How does a binder grip a surface that offers so few large side chains? The site on this head decoration protein from Oceanospirillales bacterium LUC14_002_19_P2 pairs an alanine-rich loop with a largely polar helical stretch, so a nanobody has to work with methyl groups, backbone atoms and a scattering of larger residues. All structures and binding outcomes here are computed predictions, not measurements.

Target sequence: MPVMTEPVHTGEFLVSEGNNSISREKVVLAPNQTLLPGTVVYMDAASDQYLALDAAAADAFATAGGVLLDRVDTGDEPGEGVLIARLSEVDGTLLLWQDLSEEQINAGIEQLKPLNIFVRDGEPV

Starting nanobody: QVQLVESGGGLVQAEGSLRLSCLVSGDPGRISSVGWYRQAPGKQREFVARIAILSLTDYADSVRGRFTISKDNSKKTLYLQMGSLQPEDTAVYYCRLESEREYWGQGTQVTVSS

Backbone model:
């Protein structure tokens, strides 16, 4: 039996963001995904669609591209989502790094820095 | 058809430098790692360096600090910058790509003279 826990709610991981919606980006999410708020995602270069950043899905050329704001379930068709894509601070304890090792998570955090997405230990700096 | 084409090998004096390139063409699907291996005559092929998921790099102890692996995603090209070269670095260098299956280039010869 799977163990179910309550996921992070919409934007709960977000500590701060730039004025208005400058930090947010509307994107296309690849099919066949169940994505929760706080999921770190990357853009697949071939399709320009976003996928969860996990060890099985991401490849050697994948780069962390943002954090998903709301839950999105895609079926057999691509879906629409909103990312925190830049200019923000996020609570690292509420981010989802599906099946990544600590080393891989640290690498993903470093990849968010050039986007000006700063991962915090749950307390504002 | 996936194809790996190495270039940049040649003859160099000890303590010299070379930069190897590997151009990836075709669609290999999801790439779990890309890297460099080398084989000297009469020896087993050995790992040199690789880039894995999230651009994590790994190096053989024998080259750590002297060689640097990098990539250019827009050009689909993998690089190996080799510095402080020594005669024991003489080998055929192979580009390797691992995805659903394993792909190898034909190799490029690096010869380091004393």
């Amino acid at each position: 039996m799977p163990v179910m826990t309550e996921p992070v709610h919409t934007g709960e991981f977000l500590v701060s963001e730039g004025n208005n919606s400058i930090s947010r980006e509307k994107v296309v999410l690849a099919p066949n995904q169940t994505l929760l708020p706080g999921t770190v995602v990357y853009m697949d270069a071939a399709s320009d669609q976003y996928l969860a950043l996990d060890a099985a899905a991401a490849d050697a050329f994948a780069t962390a591209g943002g954090v998903l704001l709301d839950r999105v379930d895609t079926g057999d068709e691509p879906g629409e989502g909103v990312l925190i894509a830049r200019l923000s601070e996020v609570d690292g304890t509420l981010l989802l790094w599906q099946d990544l090792s600590e080393e891989q998570i640290n690498a993903g955090i470093e990849q968010l820095k050039p986007l000006n997405i700063f991962v915090r230990d749950g307390e504002p700096v | 058809q996936v194809q790996l084409v190495e270039s940049g090998g040649g003859l160099v004096q000890a303590e010299g430098s070379l930069r190897l390139s590997c151009l990836v063409s075709g669609d290999p699907g999801r790439i779990s790692s890309v890297g460099w291996y080398r084989q000297a005559p009469g020896k087993q092929r050995e790992f040199v360096a690789r880039i894995a998921i999230l651009s994590l790099t790994d190096y053989a102890d024998s080259v750590r600090g002297r060689f640097t692996i990098s990539k250019d995603n827009s050009k689909k090209t993998l690089y190996l910058q080799m510095g402080s070269l020594q005669p024991e670095d003489t080998a055929v260098y192979y580009c390797r790509l691992e995805s659903e299956r394993e792909y190898w280039g034909q190799g490029t010869q690096v010869t380091v003279s004393s």

Numbering runs sequentially along each chain, without an antibody scheme. Each step edits the nanobody and is compared with the working design, the best so far.

## Step 1: CDR2

What does L56Y do to the starting design?

Prediction: It comes out behind. The binder's L56 rests against the target's helical E103, Q104 and A107, whereas the tyrosine variant has no reliable modelled position. A rigid ring may fit this surface less well than leucine.

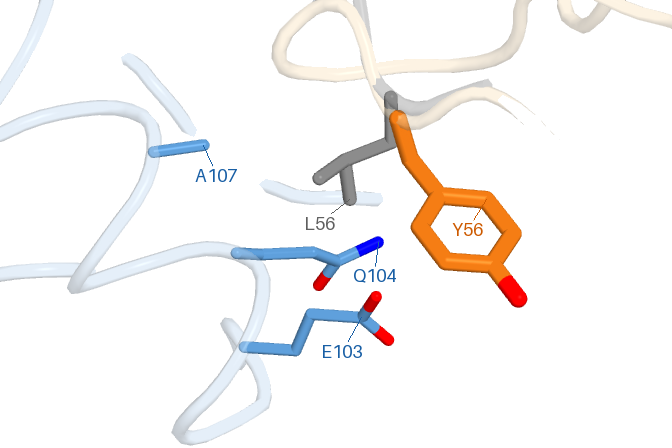
L56Y overlaid on the earlier pose near target E103, Q104 and A107, with the old side chain gray, the new one orange and target residues blue. In every panel, a dashed line is a polar contact in that particular model; only those that persist from model to model count as bonds in the text.

## Step 2: Both loops

How does R30K + S33Q + S55K fare?

Prediction: The trio is predicted to diminish binding. Binder R30 hydrogen-bonds to the backbone of target A57 and lies against A57 and D59, while both serines only graze the target. The variant's placement is uncertain. Lysine keeps the charge but lacks arginine's broad hydrogen-bonding group, one possible cause among three edits.

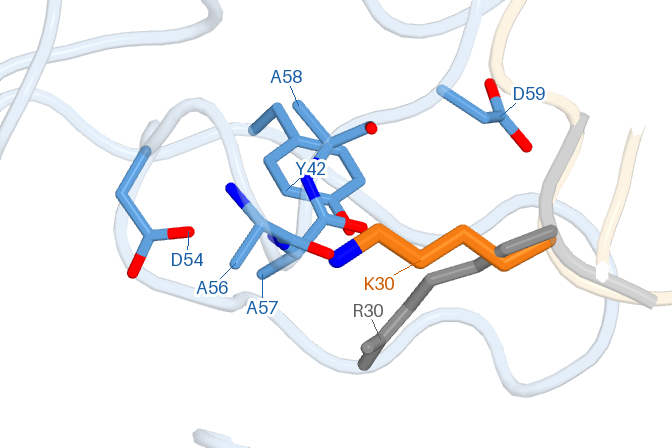
R30K overlaid on the earlier pose, beside target A57, A58 and D59.

## Step 3: CDR2

Is there room for S55F?

Prediction: This edit is predicted to be damaging. The binder's serine just brushes target A60 and Q111, and with phenylalanine no dependable complex emerges. Light contact evidently need not mean space for a ring.

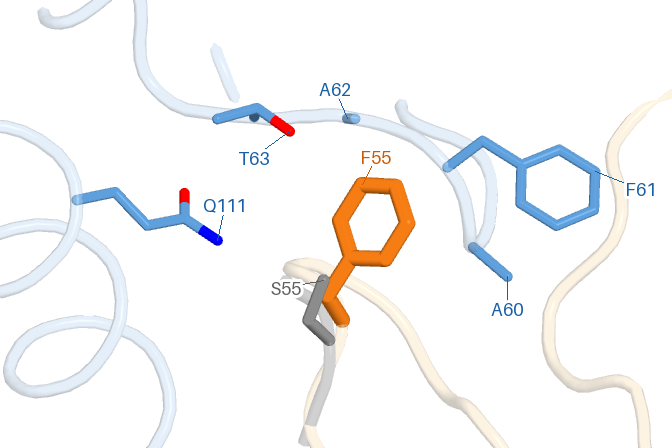
S55F with target A60, A62 and Q111.

## Step 4: Both loops

What follows from G29S + I51V + L56F?

Prediction: The variant falls behind in the prediction and cannot be placed with confidence. Binder G29 and I51 only skim target D59 and A60, respectively, while L56 lies on the helix. The ring at 56 echoes step 1, although its share of the loss is unknown.

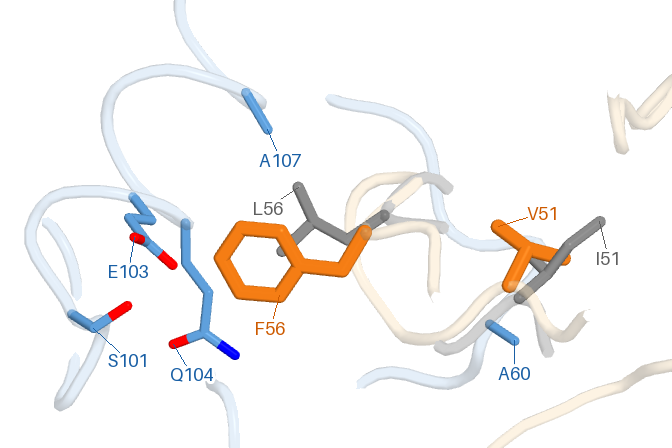
L56F and I51V with target A60, E103, Q104 and A107.

## Step 5: CDR2

How does the polar set I51K + I53S + L54N compare?

Prediction: Binding is predicted to diminish, with no settled pose. Binder I51 is marginal, but I53 covers target A55 and A58, and L54 meets target L53 and Q104 while its backbone hydrogen-bonds to Q111. Polar replacements probably cover these nonpolar patches poorly.

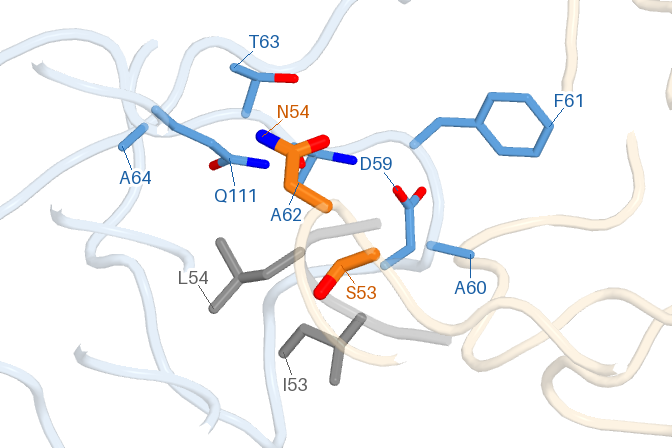
I53S and L54N overlaid on the earlier pose, near target D59, A60 and Q111.

## Step 6: CDR2

What happens with L56R, next to the target's E103?

Prediction: Arginine comes out behind. It could in principle pair with the glutamate, but the modelling finds no trustworthy arrangement. Leucine's compact contact with the helix seems worth more than a nearby opposite charge.

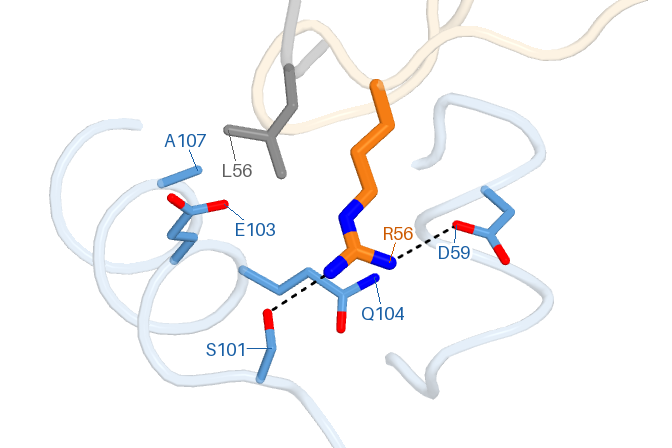
L56R with target E103, Q104 and A107.

## Step 7: Both loops

Where does R30S + A52L + L56F land?

Prediction: It lands behind the working design, its binding mode unresolved. Serine is probably too short to reproduce binder R30's bond to the target's A57 backbone. However, A52, at the fringe of target A60, and L56 on the helix also change, so the cause stays open.

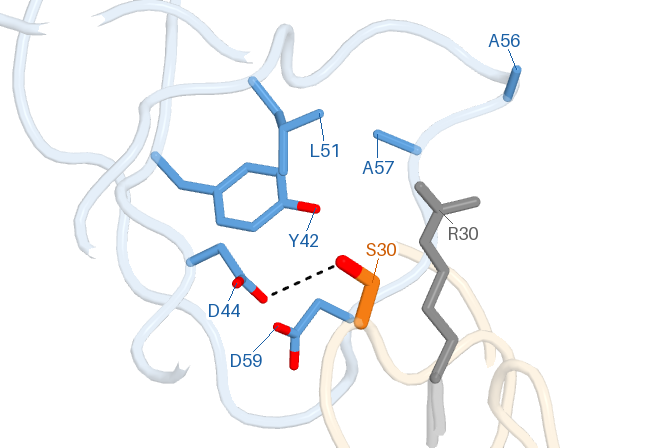
R30S with target A56, A57 and D59.

## Step 8: Both loops

What is the effect of R30I + I53L + L56F?

Prediction: The combination is predicted to be damaging and yields no credible pose. Isoleucine's side chain cannot hydrogen-bond as binder R30 does, and the other edits reshape the groups facing target A55, A58 and the helix. Any of the three could contribute.

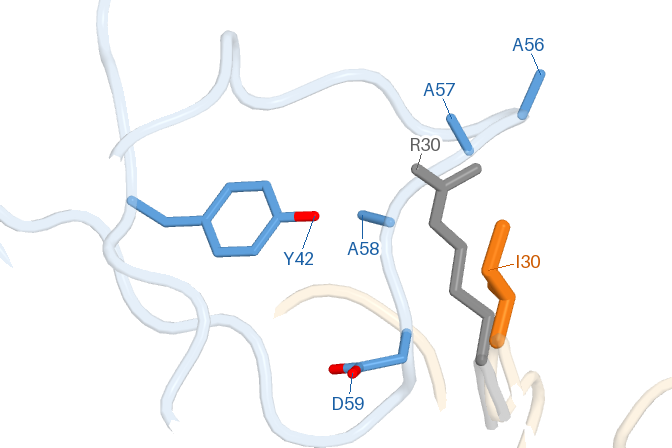
R30I with target A57, A58 and D59.

## Step 9: Both loops

How does the interface respond to I31A + V34A + L54E?

Prediction: These edits are predicted to diminish binding, leaving the complex ill defined. Binder I31 and V34 both touch target F61, and I31 also shares a backbone hydrogen bond with A60. Alanines would cover less of the ring, and glutamate would bring a charge beside target L53. Both effects are plausibly costly.

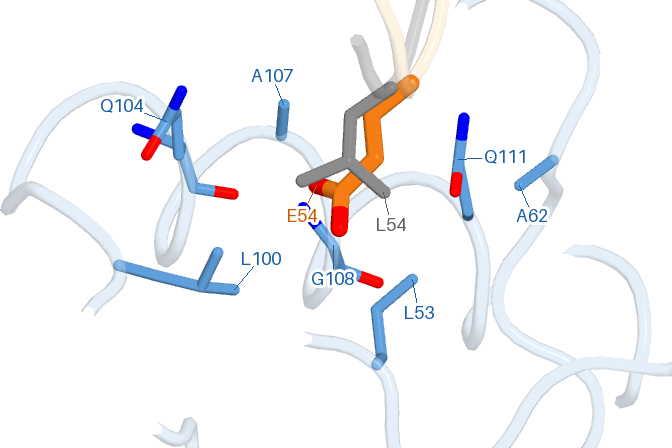
L54E overlaid on the earlier pose, among target L53, L100 and Q104.

## Step 10: CDR2

What does L54F do on its own?

Prediction: Phenylalanine comes out behind. The binder's leucine sits against target L53 and Q104, and no convincing fit is found for the ring. Both side chains are hydrophobic, which suggests that size or shape matters here.

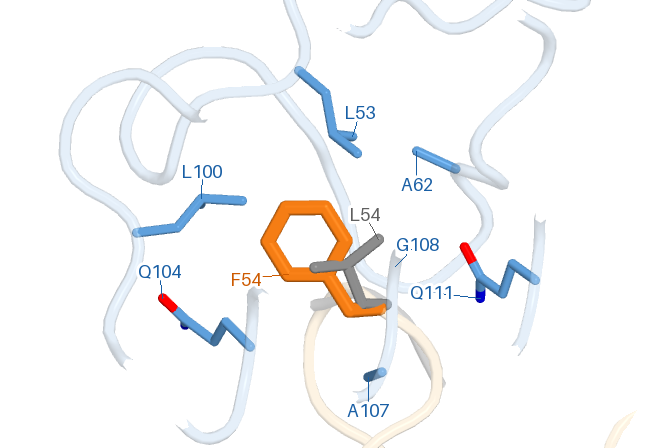
L54F overlaid on the earlier pose, among target L53, L100 and Q104.

## Step 11: CDR1

Can R30T stand in for the arginine?

Prediction: The swap is predicted to be damaging, and the nanobody's position becomes uncertain. This lone edit shows that binder R30 matters to the prediction, probably because its length and hydrogen-bond donors let it lie along target A57 and D59 and reach the backbone.

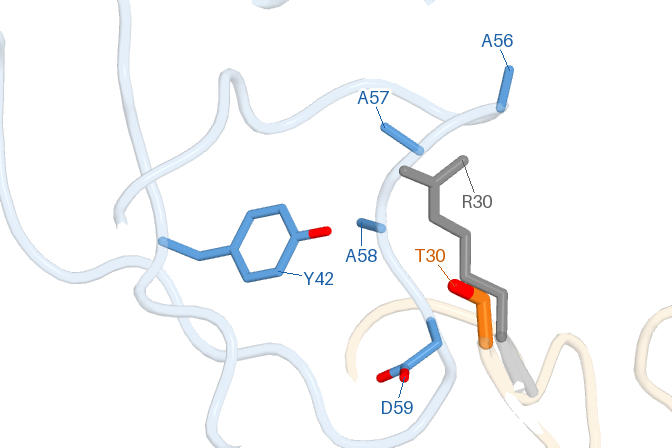
R30T overlaid on the earlier pose, beside target A57, A58 and D59.

## Step 12: Both loops

What comes of I31L + S33P + S55D?

Prediction: The set finishes behind, without a reliable pose. Proline at 33 could distort CDR1 near the backbone bond between binder I31 and target A60. Leucine also changes the shape facing target F61, and aspartate adds charge at a lightly touching position. These effects cannot be separated.

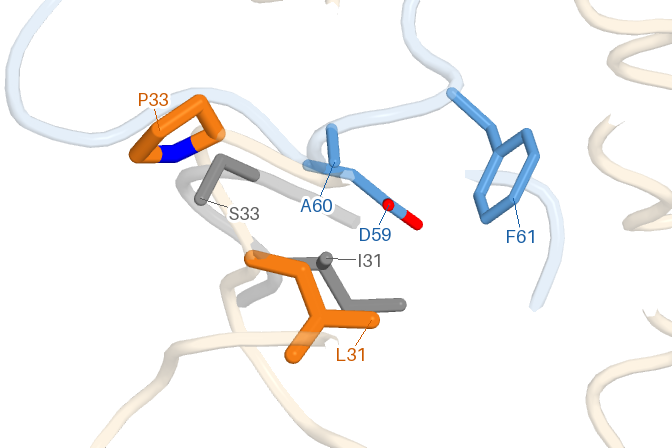
I31L and S33P with target D59, A60 and F61.

## Step 13: CDR2

How much difference does L54I make?

Prediction: It is predicted to boost binding greatly, and this variant becomes the working design. Binder I54 keeps leucine's contacts with target L53, Q104 and Q111, reaches L100, and adds a backbone-to-backbone hydrogen bond with D59. Binder R30 gains bonds to the backbones of target A55 and A58, and binder I31 now leans on A60, although binder L56 loses touch with Q104. Branching nearer the backbone apparently seats both loops better.

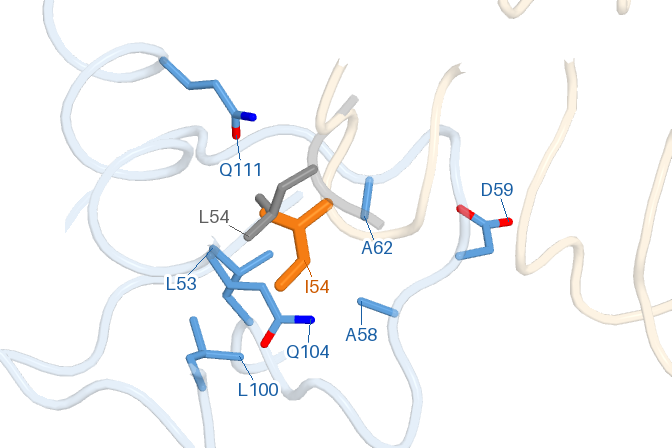
L54I with target L53, D59, L100, Q104 and Q111.

## Step 14: CDR2

With I54 in place, how does A52E + I53S + L56E perform?

Prediction: It comes out far behind, with no dependable placement. Binder I53 covers target A55, A58 and D59 in the working design, which serine is unlikely to match. The new glutamates may also be repelled, at 56 by target E103 and at 52 by the acidic loop around A60.

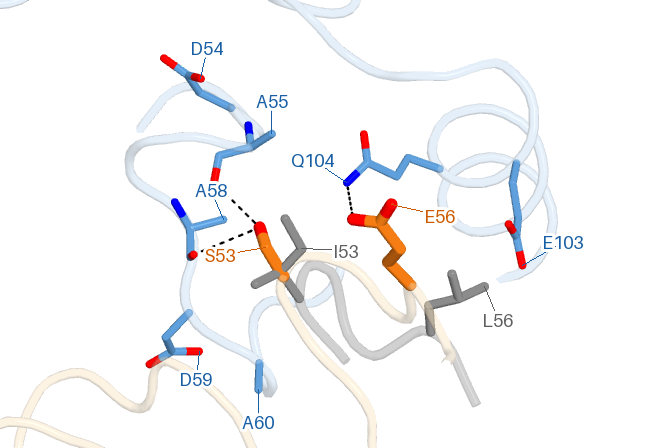
I53S and L56E with target A55, A58, D59 and E103.

## Step 15: Both loops

What is the outcome of I31V + S32E + A52L?

Prediction: The trio is predicted to be advantageous, and all three edits join the working design. Binder V31 retains isoleucine's backbone bond to target A60 and its contact with A60 and F61. Positions 32 and 52 still only graze A60. The contacts do not explain the gain, and no single edit can claim it.

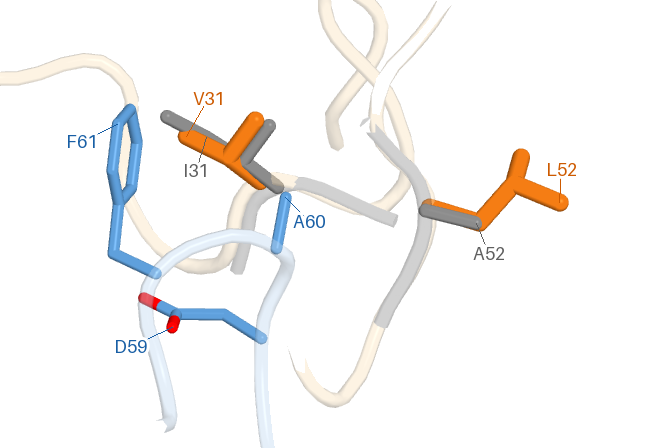
I31V and A52L with target D59, A60 and F61.

## Step 16: Both loops

How does V31I + V34I + L56K compare?

Prediction: Binding is predicted to diminish sharply. The restored binder I31 makes the same contacts as valine, I34 presses more fully on target F61, and K56 adds a salt bridge to target E103. These contacts leave the loss unexplained, though an exposed salt bridge may barely repay the cost of shedding water.

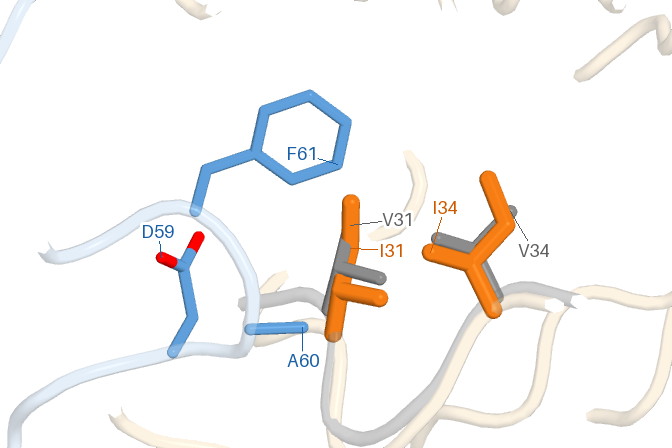
V31I and V34I with target D59, A60 and F61.

## Step 17: CDR2

What results from L52Y + I53P + S55E?

Prediction: The variant comes out behind. In the working design, binder S55 hydrogen-bonds to target T63 and the backbones of A60 and A62, but E55 merely rests on A107. Binder Y52 finds no lasting contact, P53 shifts from target A55 toward A60, and I54 loses its bonds to D59 and Q111. New contacts, including a bond from P53's backbone to target Q104, apparently fail to compensate.

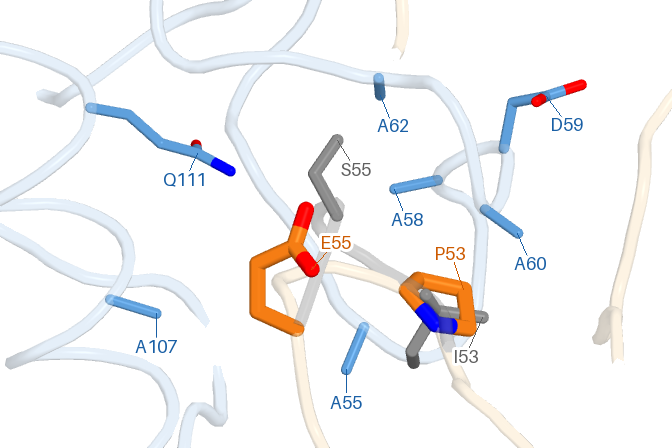
I53P and S55E with target A58, D59, A60 and A107.

## Step 18: Both loops

Where does R30K + V31L + S55G leave the design?

Prediction: Together these edits are predicted to be damaging. Binder K30 bonds to the backbones of target A55 and A56, whereas arginine reaches A55, A57 and A58. Binder L31 keeps its backbone bond to target A60 but no longer nestles against it, though V34 now does. Glycine gives up serine's hydrogen bonds. A thinner network along the target loop is a likely cause.

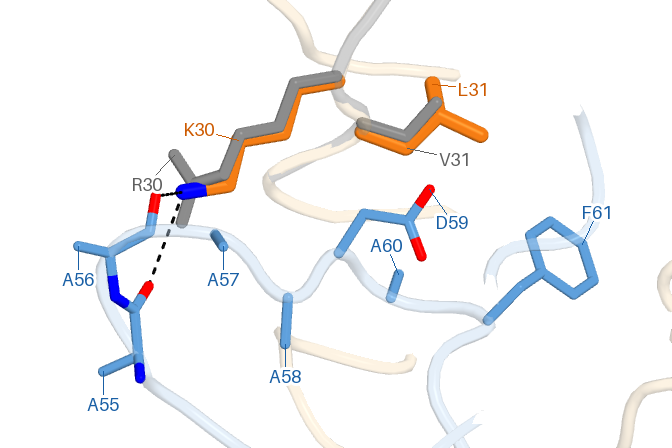
R30K and V31L with target A55, A57, A60 and F61.

## Step 19: Both loops

What is the effect of S33I + I51T + I54K?

Prediction: The variant falls far behind, and its pose is uncertain. Lysine would put a charge where binder I54 meets target L53 and L100, a plausible penalty. Threonine also alters binder I51's nonpolar contact with target A60, and position 33 gains bulk at that residue's edge, so the blame may be shared.

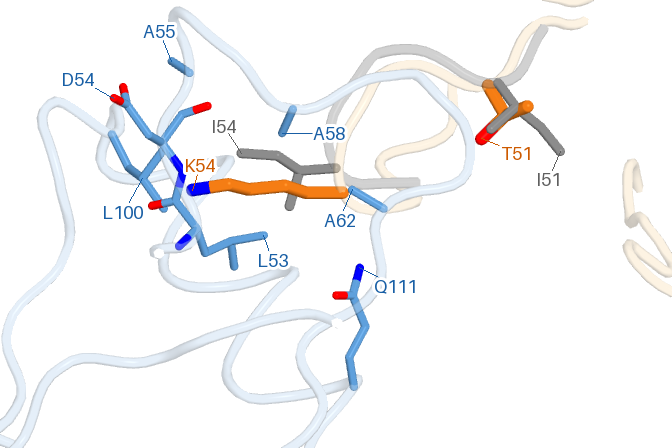
I54K and I51T overlaid on the earlier pose, near target L53, A62 and L100.

## What the target asks of a binder

The best design is that of step 15, carrying I31V + S32E + A52L + L54I. It comes out far ahead of the start in the prediction, with moderate confidence in its modelled interface.

Final nanobody: QVQLVESGGGLVQAEGSLRLSCLVSGDPGRVESVGWYRQAPGKQREFVARILIISLTDYADSVRGRFTISKDNSKKTLYLQMGSLQPEDTAVYYCRLESEREYWGQGTQVTVSS

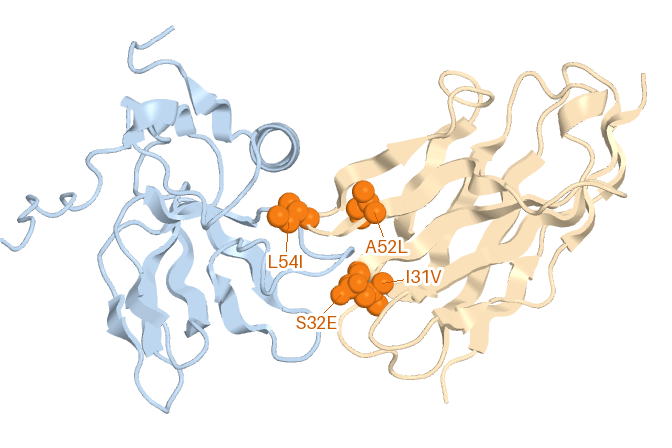
The final complex, with the target pale blue, the binder pale orange and side chains that differ from the start as orange spheres.

The predictions favor a binder that hydrogen-bonds to the target loop's backbone and covers nonpolar patches with aliphatic side chains. The clearest preference is isoleucine at binder position 54, against target L53, L100 and Q104. Arginine at 30 and serine at 55 supply hydrogen bonds along the loop. Binder V31, I51 and I53 cover its alanines, and L56 rests on target E103. Binder V31 and framework residues K71 and N73 meet target F61. The separate value of V31, E32 and L52 remains unknown.

The predictions disfavor rings at binder positions 54, 55 and 56, and shorter replacements for R30. Variants with a charge at 54, 55 or 56 also fall behind, mostly alongside other edits, even when a salt bridge forms. On this site, predicted binding appears to depend more on close fit and backbone hydrogen bonds than on added bulk or charge.